The starting design is a 71-residue minibinder that lays two helices across a sheet of its target, a nuclear transport factor 2 family protein from Sphingomonas.

Target sequence: MTVSARNHALIEALQASWADPDPESFVALFTPDGIFEDIPYAIRLVGHDALRTHARRMKKHSVGLSVALDRYDATASTGVAEWRLSHVYAGNFDGVDCTGRPVAIRGLSIYFFSGGLITRAADYWNYMELVRTMEVIPREVRGMRVQ

Starting binder: EEEEEEEEEEEKENALSIIQMIIELAEYWRKDGLNKDVSNKIVRQLLKDIRKETEDPEVLEILDRAIESFS

In silico complex, binder last:
Amino acid sequence: MTVSARNHALIEALQASWADPDPESFVALFTPDGIFEDIPYAIRLVGHDALRTHARRMKKHSVGLSVALDRYDATASTGVAEWRLSHVYAGNFDGVDCTGRPVAIRGLSIYFFSGGLITRAADYWNYMELVRTMEVIPREVRGMRVQ
Amino acid sequence: EEEEEEEEEEEKENALSIIQMIIELAEYWRKDGLNKDVSNKIVRQLLKDIRKETEDPEVLEILDRAIESFS
Repeated sequence: MTVSARNHALIEALQASWADPDPESFVALFTPDGIFEDIPYAIRLVGHDALRTHARRMKKHSVGLSVALDRYDATASTGVAEWRLSHVYAGNFDGVDCTGRPVAIRGLSIYFFSGGLITRAADYWNYMELVRTMEVIPREVRGMRVQ
Repeated sequence: EEEEEEEEEEEKENALSIIQMIIELAEYWRKDGLNKDVSNKIVRQLLKDIRKETEDPEVLEILDRAIESFS
């Protein structure tokens, strides 16, 4: 098995981990100081404790979380995956109770690898796509006289 | 030695595949209404991150041209 084939398998495992109720399925894929970033949320998490907390939060807020891995590829050091994510939201989003609202977004992840583990993963997606699918646009923001 | 050459060629092909996927993402986002300057900035950032991990001169040349084209 080549290094790139091992890294393909890491991408597959990470994407599958979102539907796995055990947060360790996500956390164990990263180096001890591994970094996960969610770019539209401006989130950057370092190390297994932070990663574990985040995985728990995502699973708590995402009823029926499903990730479809469309295209992906990897080299010995880098990887990219294109995915579609869907679930029913549970709880508050940005101060609004969004329980029961559908989420359906498409995005891309970039990965960096070392020693059979992920050193950094970063998620890129369109925030307005999330807002549209959940129908969570405050009326004042629509006017664009804001902030 | 012959096995190493096959791995290097596969490595290059996979790198090019990754670059293409990133470029196509920009088209999707623009069709979904994302501002062109924002999508171009994201593509440049992603390509620069890959460039830092790239040693193959042919791949570096493709990366540099792509980064410039999204300037």

The binder's first helix runs from the target's Thr75–Ala76 loop, over the strands carrying Asp73 and Val80, to Glu129 and Arg132 on a target helix. Its second helix covers the target's Ile110, Phe112 and Tyr124. All structures and binding outcomes here are computed, not measured. Each variant changes the reference, meaning the best binder so far, and is compared with it. The starting design is the first reference.

Binder Ile18 rests on target Asp73, Ala74, Gly79 and Val80. Is I18V affinity-enhancing, affinity-reducing or neutral? It is predicted to be strongly affinity-reducing. Valine keeps only Asp73 and Val80, and binder Ile22 also loses its contact with Val80. The shorter side chain probably leaves this patch underfilled.

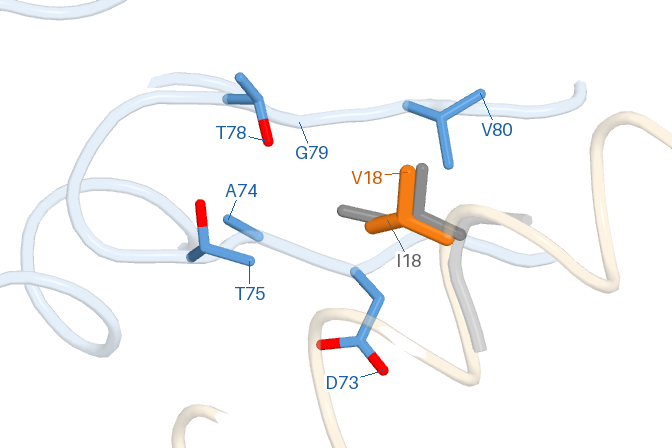
I18V beside target Asp73, Ala74, Gly79 and Val80, with the old side chain gray, the new one orange and target residues blue. Throughout, dashed lines are the polar contacts of just the one model drawn; the text goes by what most predictions agree on, which may be fewer bonds.

Consider E11K, A15M, I22V and L46Q together. Binder Glu11 holds the target's Thr75–Ala76 loop, which binder Ala15 grazes, while Ile22 meets target Val80 and Leu46 covers target Leu108, Ile110 and Tyr124. Does the set raise, lower or preserve binding? It lowers predicted binding sharply, leaving no reliable bound arrangement. Polar glutamine on a hydrophobic patch is one plausible cause among several.

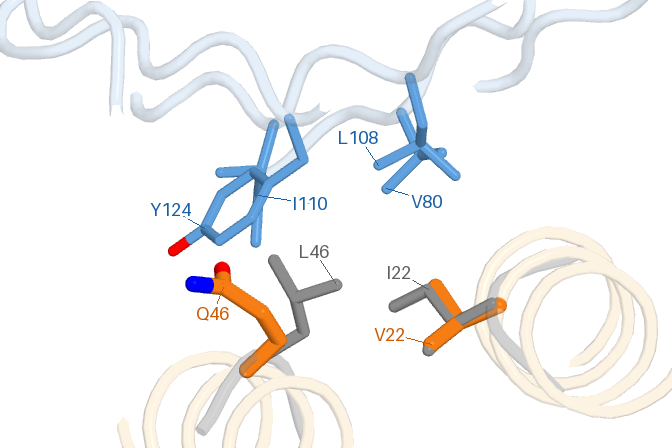
L46Q and I22V overlaid on the reference pose, near target Val80, Leu108, Ile110 and Tyr124.

Binder Asn14 hydrogen-bonds to the backbone of target Ala74, Glu24 pairs with target Arg71, and Leu25 and Ile42 touch target Leu108 and Tyr124 respectively. Does a variant with N14D, E24Y, L25V and I42V gain or lose affinity? It loses a great deal of predicted affinity, and its placement becomes uncertain. A broken salt bridge, smaller hydrophobic groups and a new negative charge beside target Asp73 could all contribute.

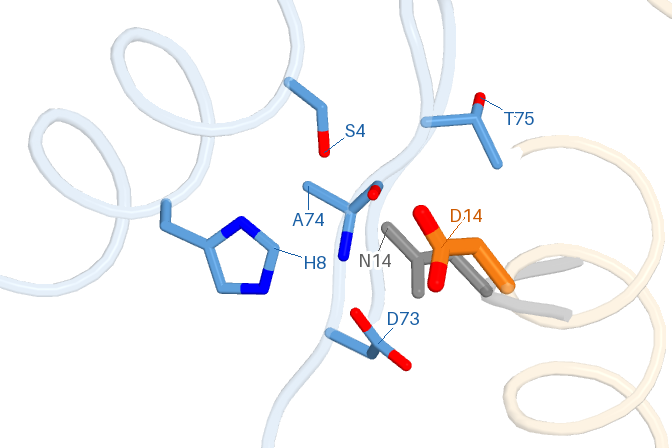
N14D among target Ser4, His8, Asp73, Ala74 and Thr75.

On the binder's second helix, Ile50 leans against target Ile110. How does binding shift, if at all, with I50Y? Predicted binding shifts far downward. There is no trustworthy complex to inspect, but tyrosine's ring may be too bulky for the space between helix and sheet.

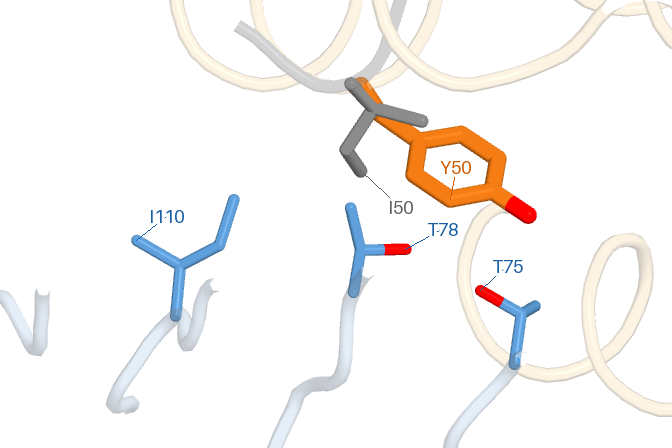
I50Y with target Thr75, Thr78 and Ile110.

Binder Glu10 skims target Ser4, Glu11 bonds to the backbone of target Ala76, and Glu24 and Asp32 form salt bridges with target Arg71 and Arg132. Does combining E10K, E11L, E24G and D32E improve affinity? No, computed affinity drops steeply, and the binder has no dependable position. The set alters polar contacts along the first helix, which glycine may also destabilise, so no single change can be blamed.

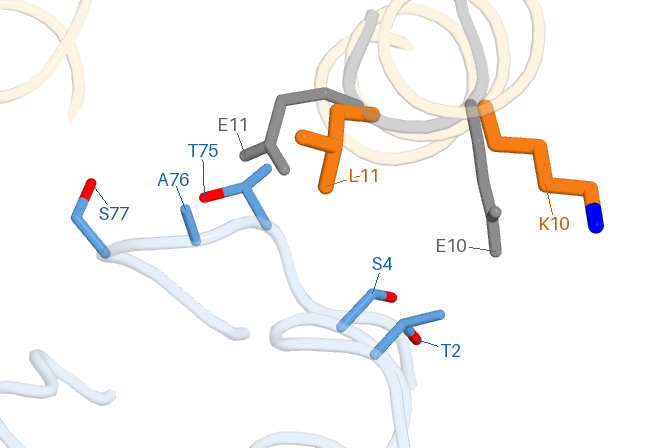
E11L and E10K near target Thr2, Ser4, Thr75 and Ala76.

Binder Asn14 lies against target Asp73 while bonding to the Ala74 backbone. How does N14I alter recognition of the target? Modelled recognition worsens. Isoleucine touches target Asp73, Ala74 and Thr75 but cannot supply the hydrogen bond, and binder Ser17 loses its own bond to Asp73. The added packing seems a poor substitute for those polar links.

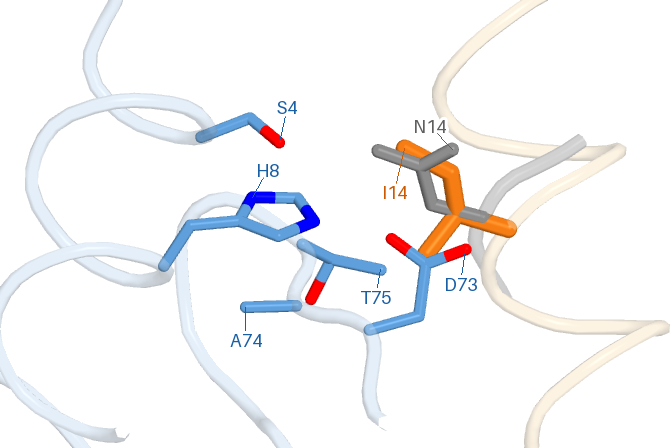
N14I beside target Asp73, Ala74 and Thr75.

I50V shortens the binder isoleucine that meets target Ile110. Does it count as enhancing, reducing or neutral for affinity? It is predicted to be roughly neutral and is not kept. Valine only brushes target Thr78 and Ile110, and binder Glu53 slips off Thr78. Close packing at position 50 apparently adds little, although the tyrosine result suggests limited room.

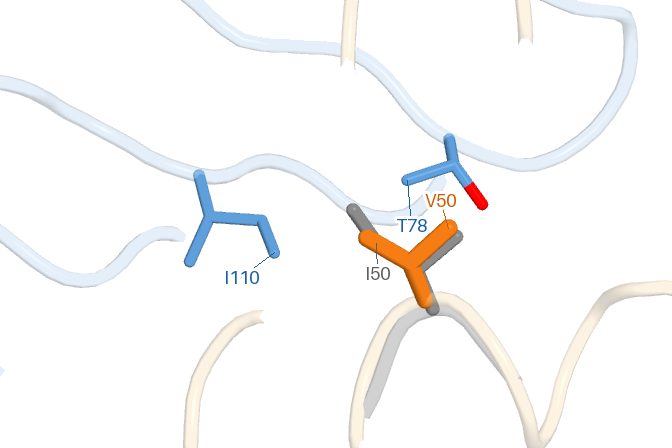
I50V next to target Thr78 and Ile110.

Take I18F, L34I, L46I and D49E. Binder Ile18 sits over target Gly79 and Val80, Leu34 in the binder's loop grazes target Asn126, Leu46 spans target Leu108, Ile110 and Tyr124, and Asp49 pairs with target Arg120. Is binding raised, lowered or preserved? It is greatly lowered in the prediction. Ile34 gains contact with Asn126 and Glu49 retains the salt bridge, but Ile46 keeps only Tyr124. Phe18 reaches target Thr75 and Thr78, while binder Glu11 loses its backbone bond. Either that loss or the thinner packing at 46 might be responsible.

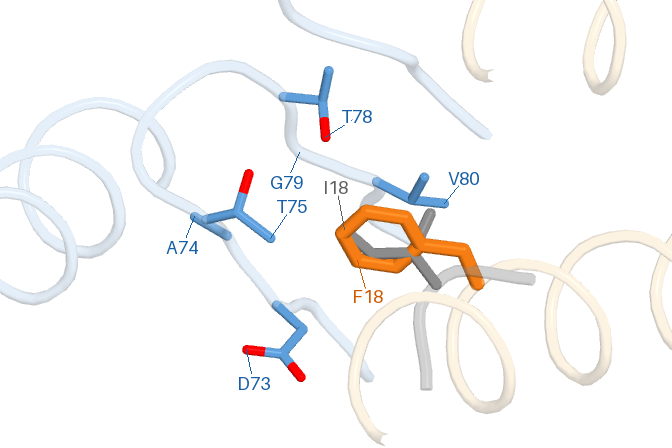
I18F against target Asp73, Thr75, Thr78, Gly79 and Val80.

I18K replaces the binder isoleucine lying between target Asp73 and Val80. Does this variant gain or lose affinity? It is predicted to lose heavily, with no convincing docked structure. Lysine could in principle pair with Asp73, but burying its charge against the sheet probably costs more than that would return.

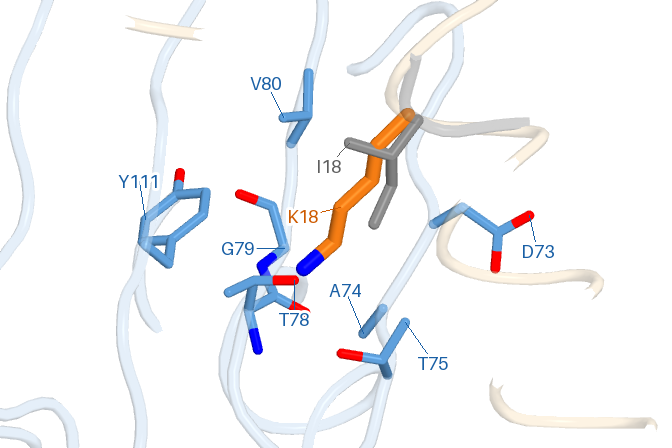
I18K overlaid on the reference pose, with target Asp73, Ala74, Gly79 and Val80.

Binder Ile42 rests against target Tyr124. Which way, if any, does I42D move binding? Computed binding moves downward. Aspartate hardly reaches the tyrosine, and new contacts from binder Leu34 to target Met128 and binder Val38 to Tyr124 do not compensate. A carboxylate is probably a poor partner for this aromatic surface.

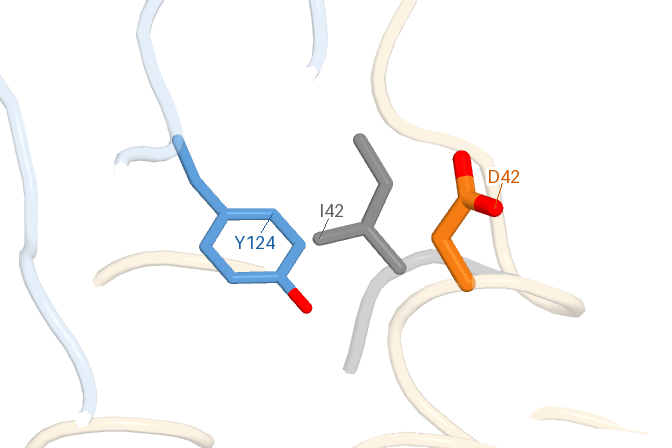
I42D beside target Tyr124.

Binder Ala15 lies at the edge of target Thr75, Ile18 and Ile22 share target Val80, and Tyr28 engages target Arg106 and Glu129. Do A15N, I18Y, I22K and Y28Q together improve affinity? No, expected affinity falls a long way, and the binding mode is unresolved. Added bulk and charge around Val80 are likely culprits, though losing the ring at 28 may matter too.

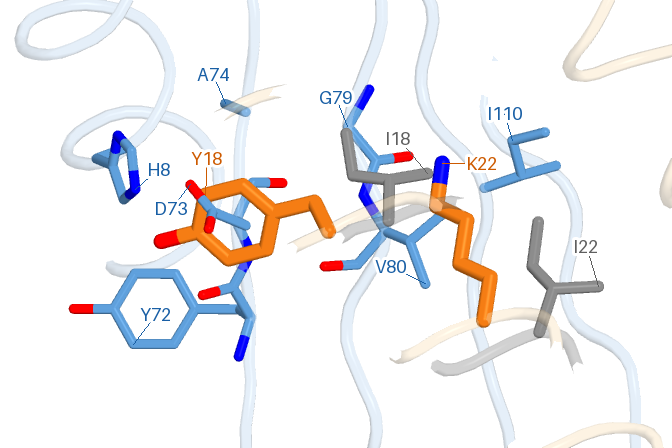
I18Y and I22K overlaid on the reference pose, near target Asp73, Val80 and Ile110.

Binder Asn14 and Ala15 face the target's Asp73–Thr75 stretch, Glu24 pairs with target Arg71, and Glu53 touches target Thr78 and Phe112. What do N14D, A15L, E24W and E53M do to recognition? Predicted recognition becomes much worse, with no clear placement. This set shares Asp14 and an aromatic residue at 24 with an earlier losing variant, which casts suspicion on both without isolating either.

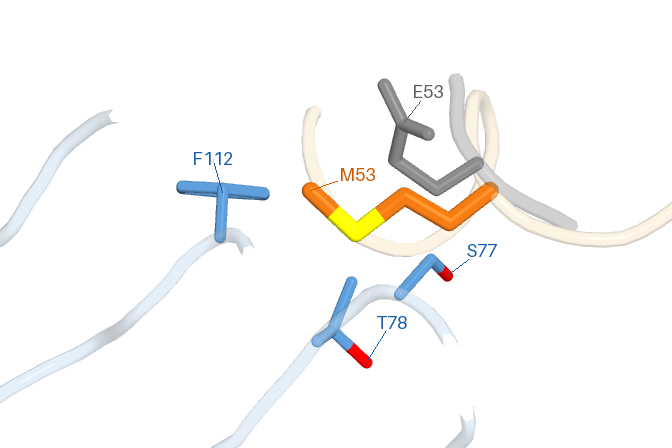
E53M overlaid on the reference pose, beside target Ser77, Thr78 and Phe112.

Near the binder's N terminus, Glu7 touches target Thr2. Would you class E7L as enhancing, reducing or neutral? Its predicted effect on affinity is about neutral, so the reference stays. Leucine makes only glancing contact with Thr2, suggesting that this peripheral site carries little weight.

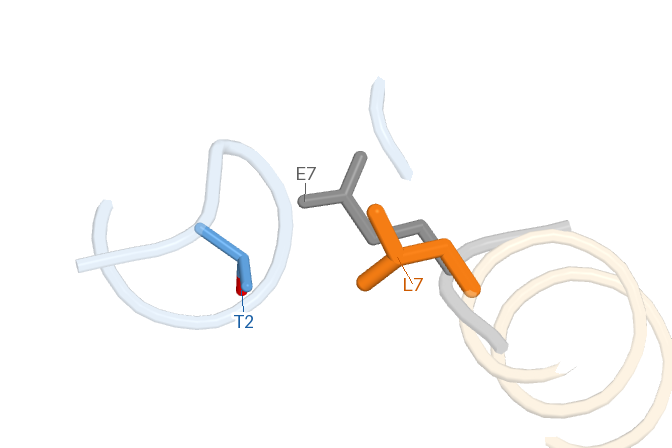
E7L near target Thr2.

Consider S17G, at a binder serine that touches and hydrogen-bonds to target Asp73. Does it raise, lower or preserve binding? It lowers modelled binding substantially. Glycine makes no consistent target contact. The missing hydroxyl is the likely reason, perhaps compounded by glycine's tendency to loosen a helix.

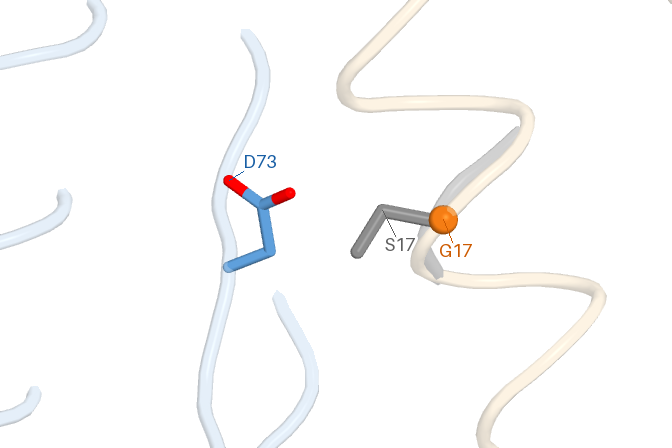
S17G opposite target Asp73.

Binder Glu11 lies along target Thr75 and Ala76, hydrogen-bonding to the latter's backbone. Does E11A gain or lose affinity? It loses much of its predicted affinity, and the binder can no longer be placed reliably. Alanine has neither the reach nor the polar tip of glutamate, so the change may remove an anchor on this loop.

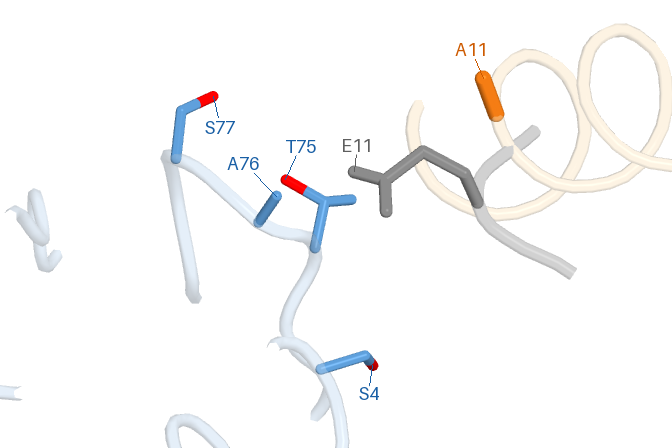
E11A with target Ser4, Thr75, Ala76 and Ser77.

Binder Met21 nestles among target Arg71, Tyr72, Val80 and Ala81. Does M21I improve affinity? Yes, predicted affinity improves, and this variant replaces the starting design as the reference. Isoleucine keeps all those neighbours except Ala81, while binder Glu24 now also packs against Arg71 and binder Ile50 against target Thr78. A compact, less flexible side chain may let the helices settle better on the sheet.

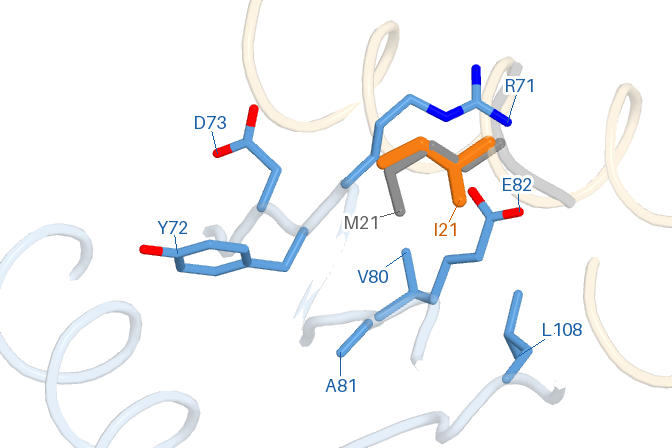
M21I among target Arg71, Tyr72, Val80 and Ala81.

In this reference, binder Glu7 grazes target Thr2, Asn14 and Ile18 both meet target Asp73 and Ala74, and Tyr28 bonds to target Glu129. How do E7D, N14Y, I18M and Y28L alter recognition? It worsens greatly in the prediction, which offers no firm bound geometry. Losing the original hydrogen-bonding groups at 14 and 28 is a reasonable explanation, but the changes cannot be separated here.

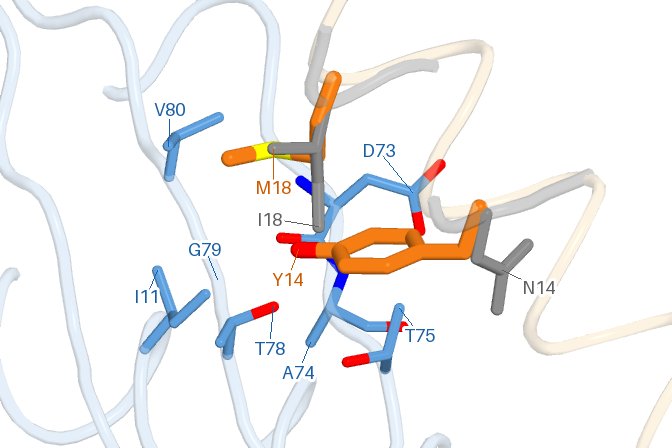
I18M and N14Y overlaid on the reference pose, near target Asp73, Ala74, Thr75 and Val80.

Binder Ile18 contacts target Asp73, Ala74 and Val80, Glu24 pairs with target Arg71, Leu34 skims target Asn126, and Ile42 meets target Tyr124. Is the combination of I18M, E24D, L34M and I42N enhancing, reducing or neutral? It is predicted to enhance affinity, and all four changes join M21I in a new reference.

Met18 extends its reach to target Thr75, Thr78 and Gly79. Asp24 keeps the salt bridge, Met34 settles against Asn126, and uncharged Asn42 stays on Tyr124. Binder Asn14 gains a hydrogen bond to target Ser4 and binder Trp29 reaches target Trp125, although binder Ile50 draws away from the sheet. Flexible methionine may fill the patch at 18 especially well, but it also appeared in the preceding variant, so the credit belongs to the set.

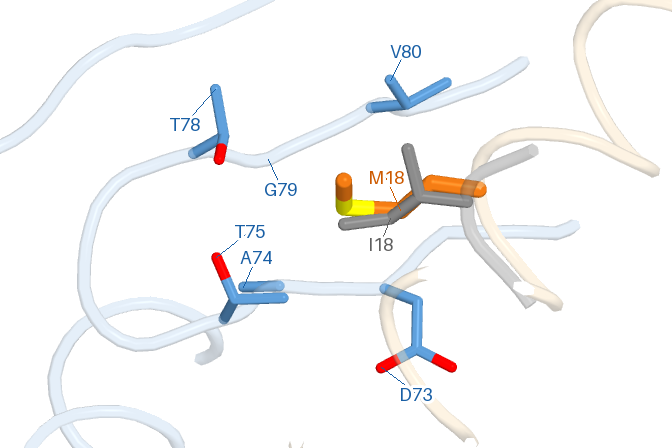
I18M against target Asp73, Ala74, Thr75, Thr78, Gly79 and Val80.

Binder Asn14 now bonds to target Ser4, Asp73 and Ala74, and Asp32 to target Asn126 and Arg132. Binder Ile50 lightly touches target Val80 and Ile110, while Glu53 rests on target Ser77 and Phe112. Do N14Q, D32Q, I50S and E53K raise, lower or preserve binding? They lower predicted binding severely, leave the pose in doubt and are not kept. A longer side chain at 14 may upset its hydrogen bonds, and glutamine at 32 cannot form a salt bridge, though neither change is tested alone.

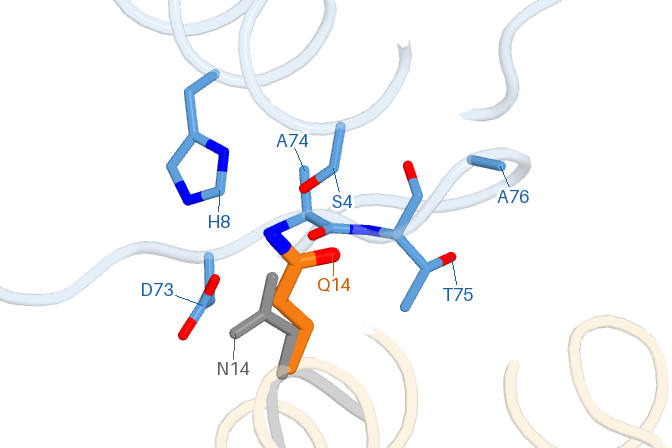
N14Q overlaid on the reference pose, with target Ser4, Asp73 and Ala74.

The best design overall carries I18M, M21I, E24D, L34M and I42N. It is predicted to bind far better than the start, with a confidently modelled interface.

Final binder: EEEEEEEEEEEKENALSMIQIIIDLAEYWRKDGMNKDVSNKNVRQLLKDIRKETEDPEVLEILDRAIESFS

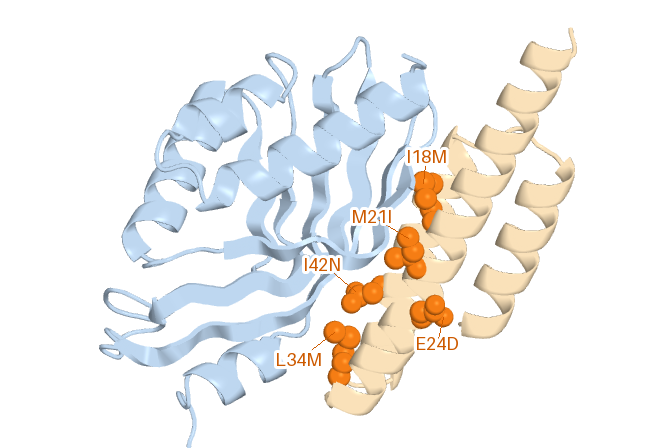
The final complex, with the target pale blue, the binder pale orange and side chains that differ from the start as orange spheres.

Against this target, the predictions favor a binder whose first helix combines precise polar contacts with well-fitted hydrophobic ones. Binder Glu11, Asn14 and Ser17 hydrogen-bond to the target's Asp73–Ala76 stretch, and a single change removing the polar group from any of them weakens predicted binding. Around target Val80, binder position 18 suits isoleucine or, in the final combination, methionine, while position 21 prefers isoleucine to methionine.

The best model also keeps binder Ile22, Leu25, Trp29 and Leu46 as hydrophobic cover for the sheet, Tyr28 bonded to target Glu129, and acidic residues at 24, 32 and 49 facing target Arg71, Arg132 and Arg120. Support for these is less direct, since none is changed alone. Binder position 7 tolerates leucine and position 50 valine, while position 42 stays against target Tyr124 with either isoleucine or asparagine.

The predictions argue against shortening binder position 18 or giving it a positive charge, placing an acid at 42, crowding 50 with a large ring, or trading the hydrogen bonds at 14 for hydrophobic contact.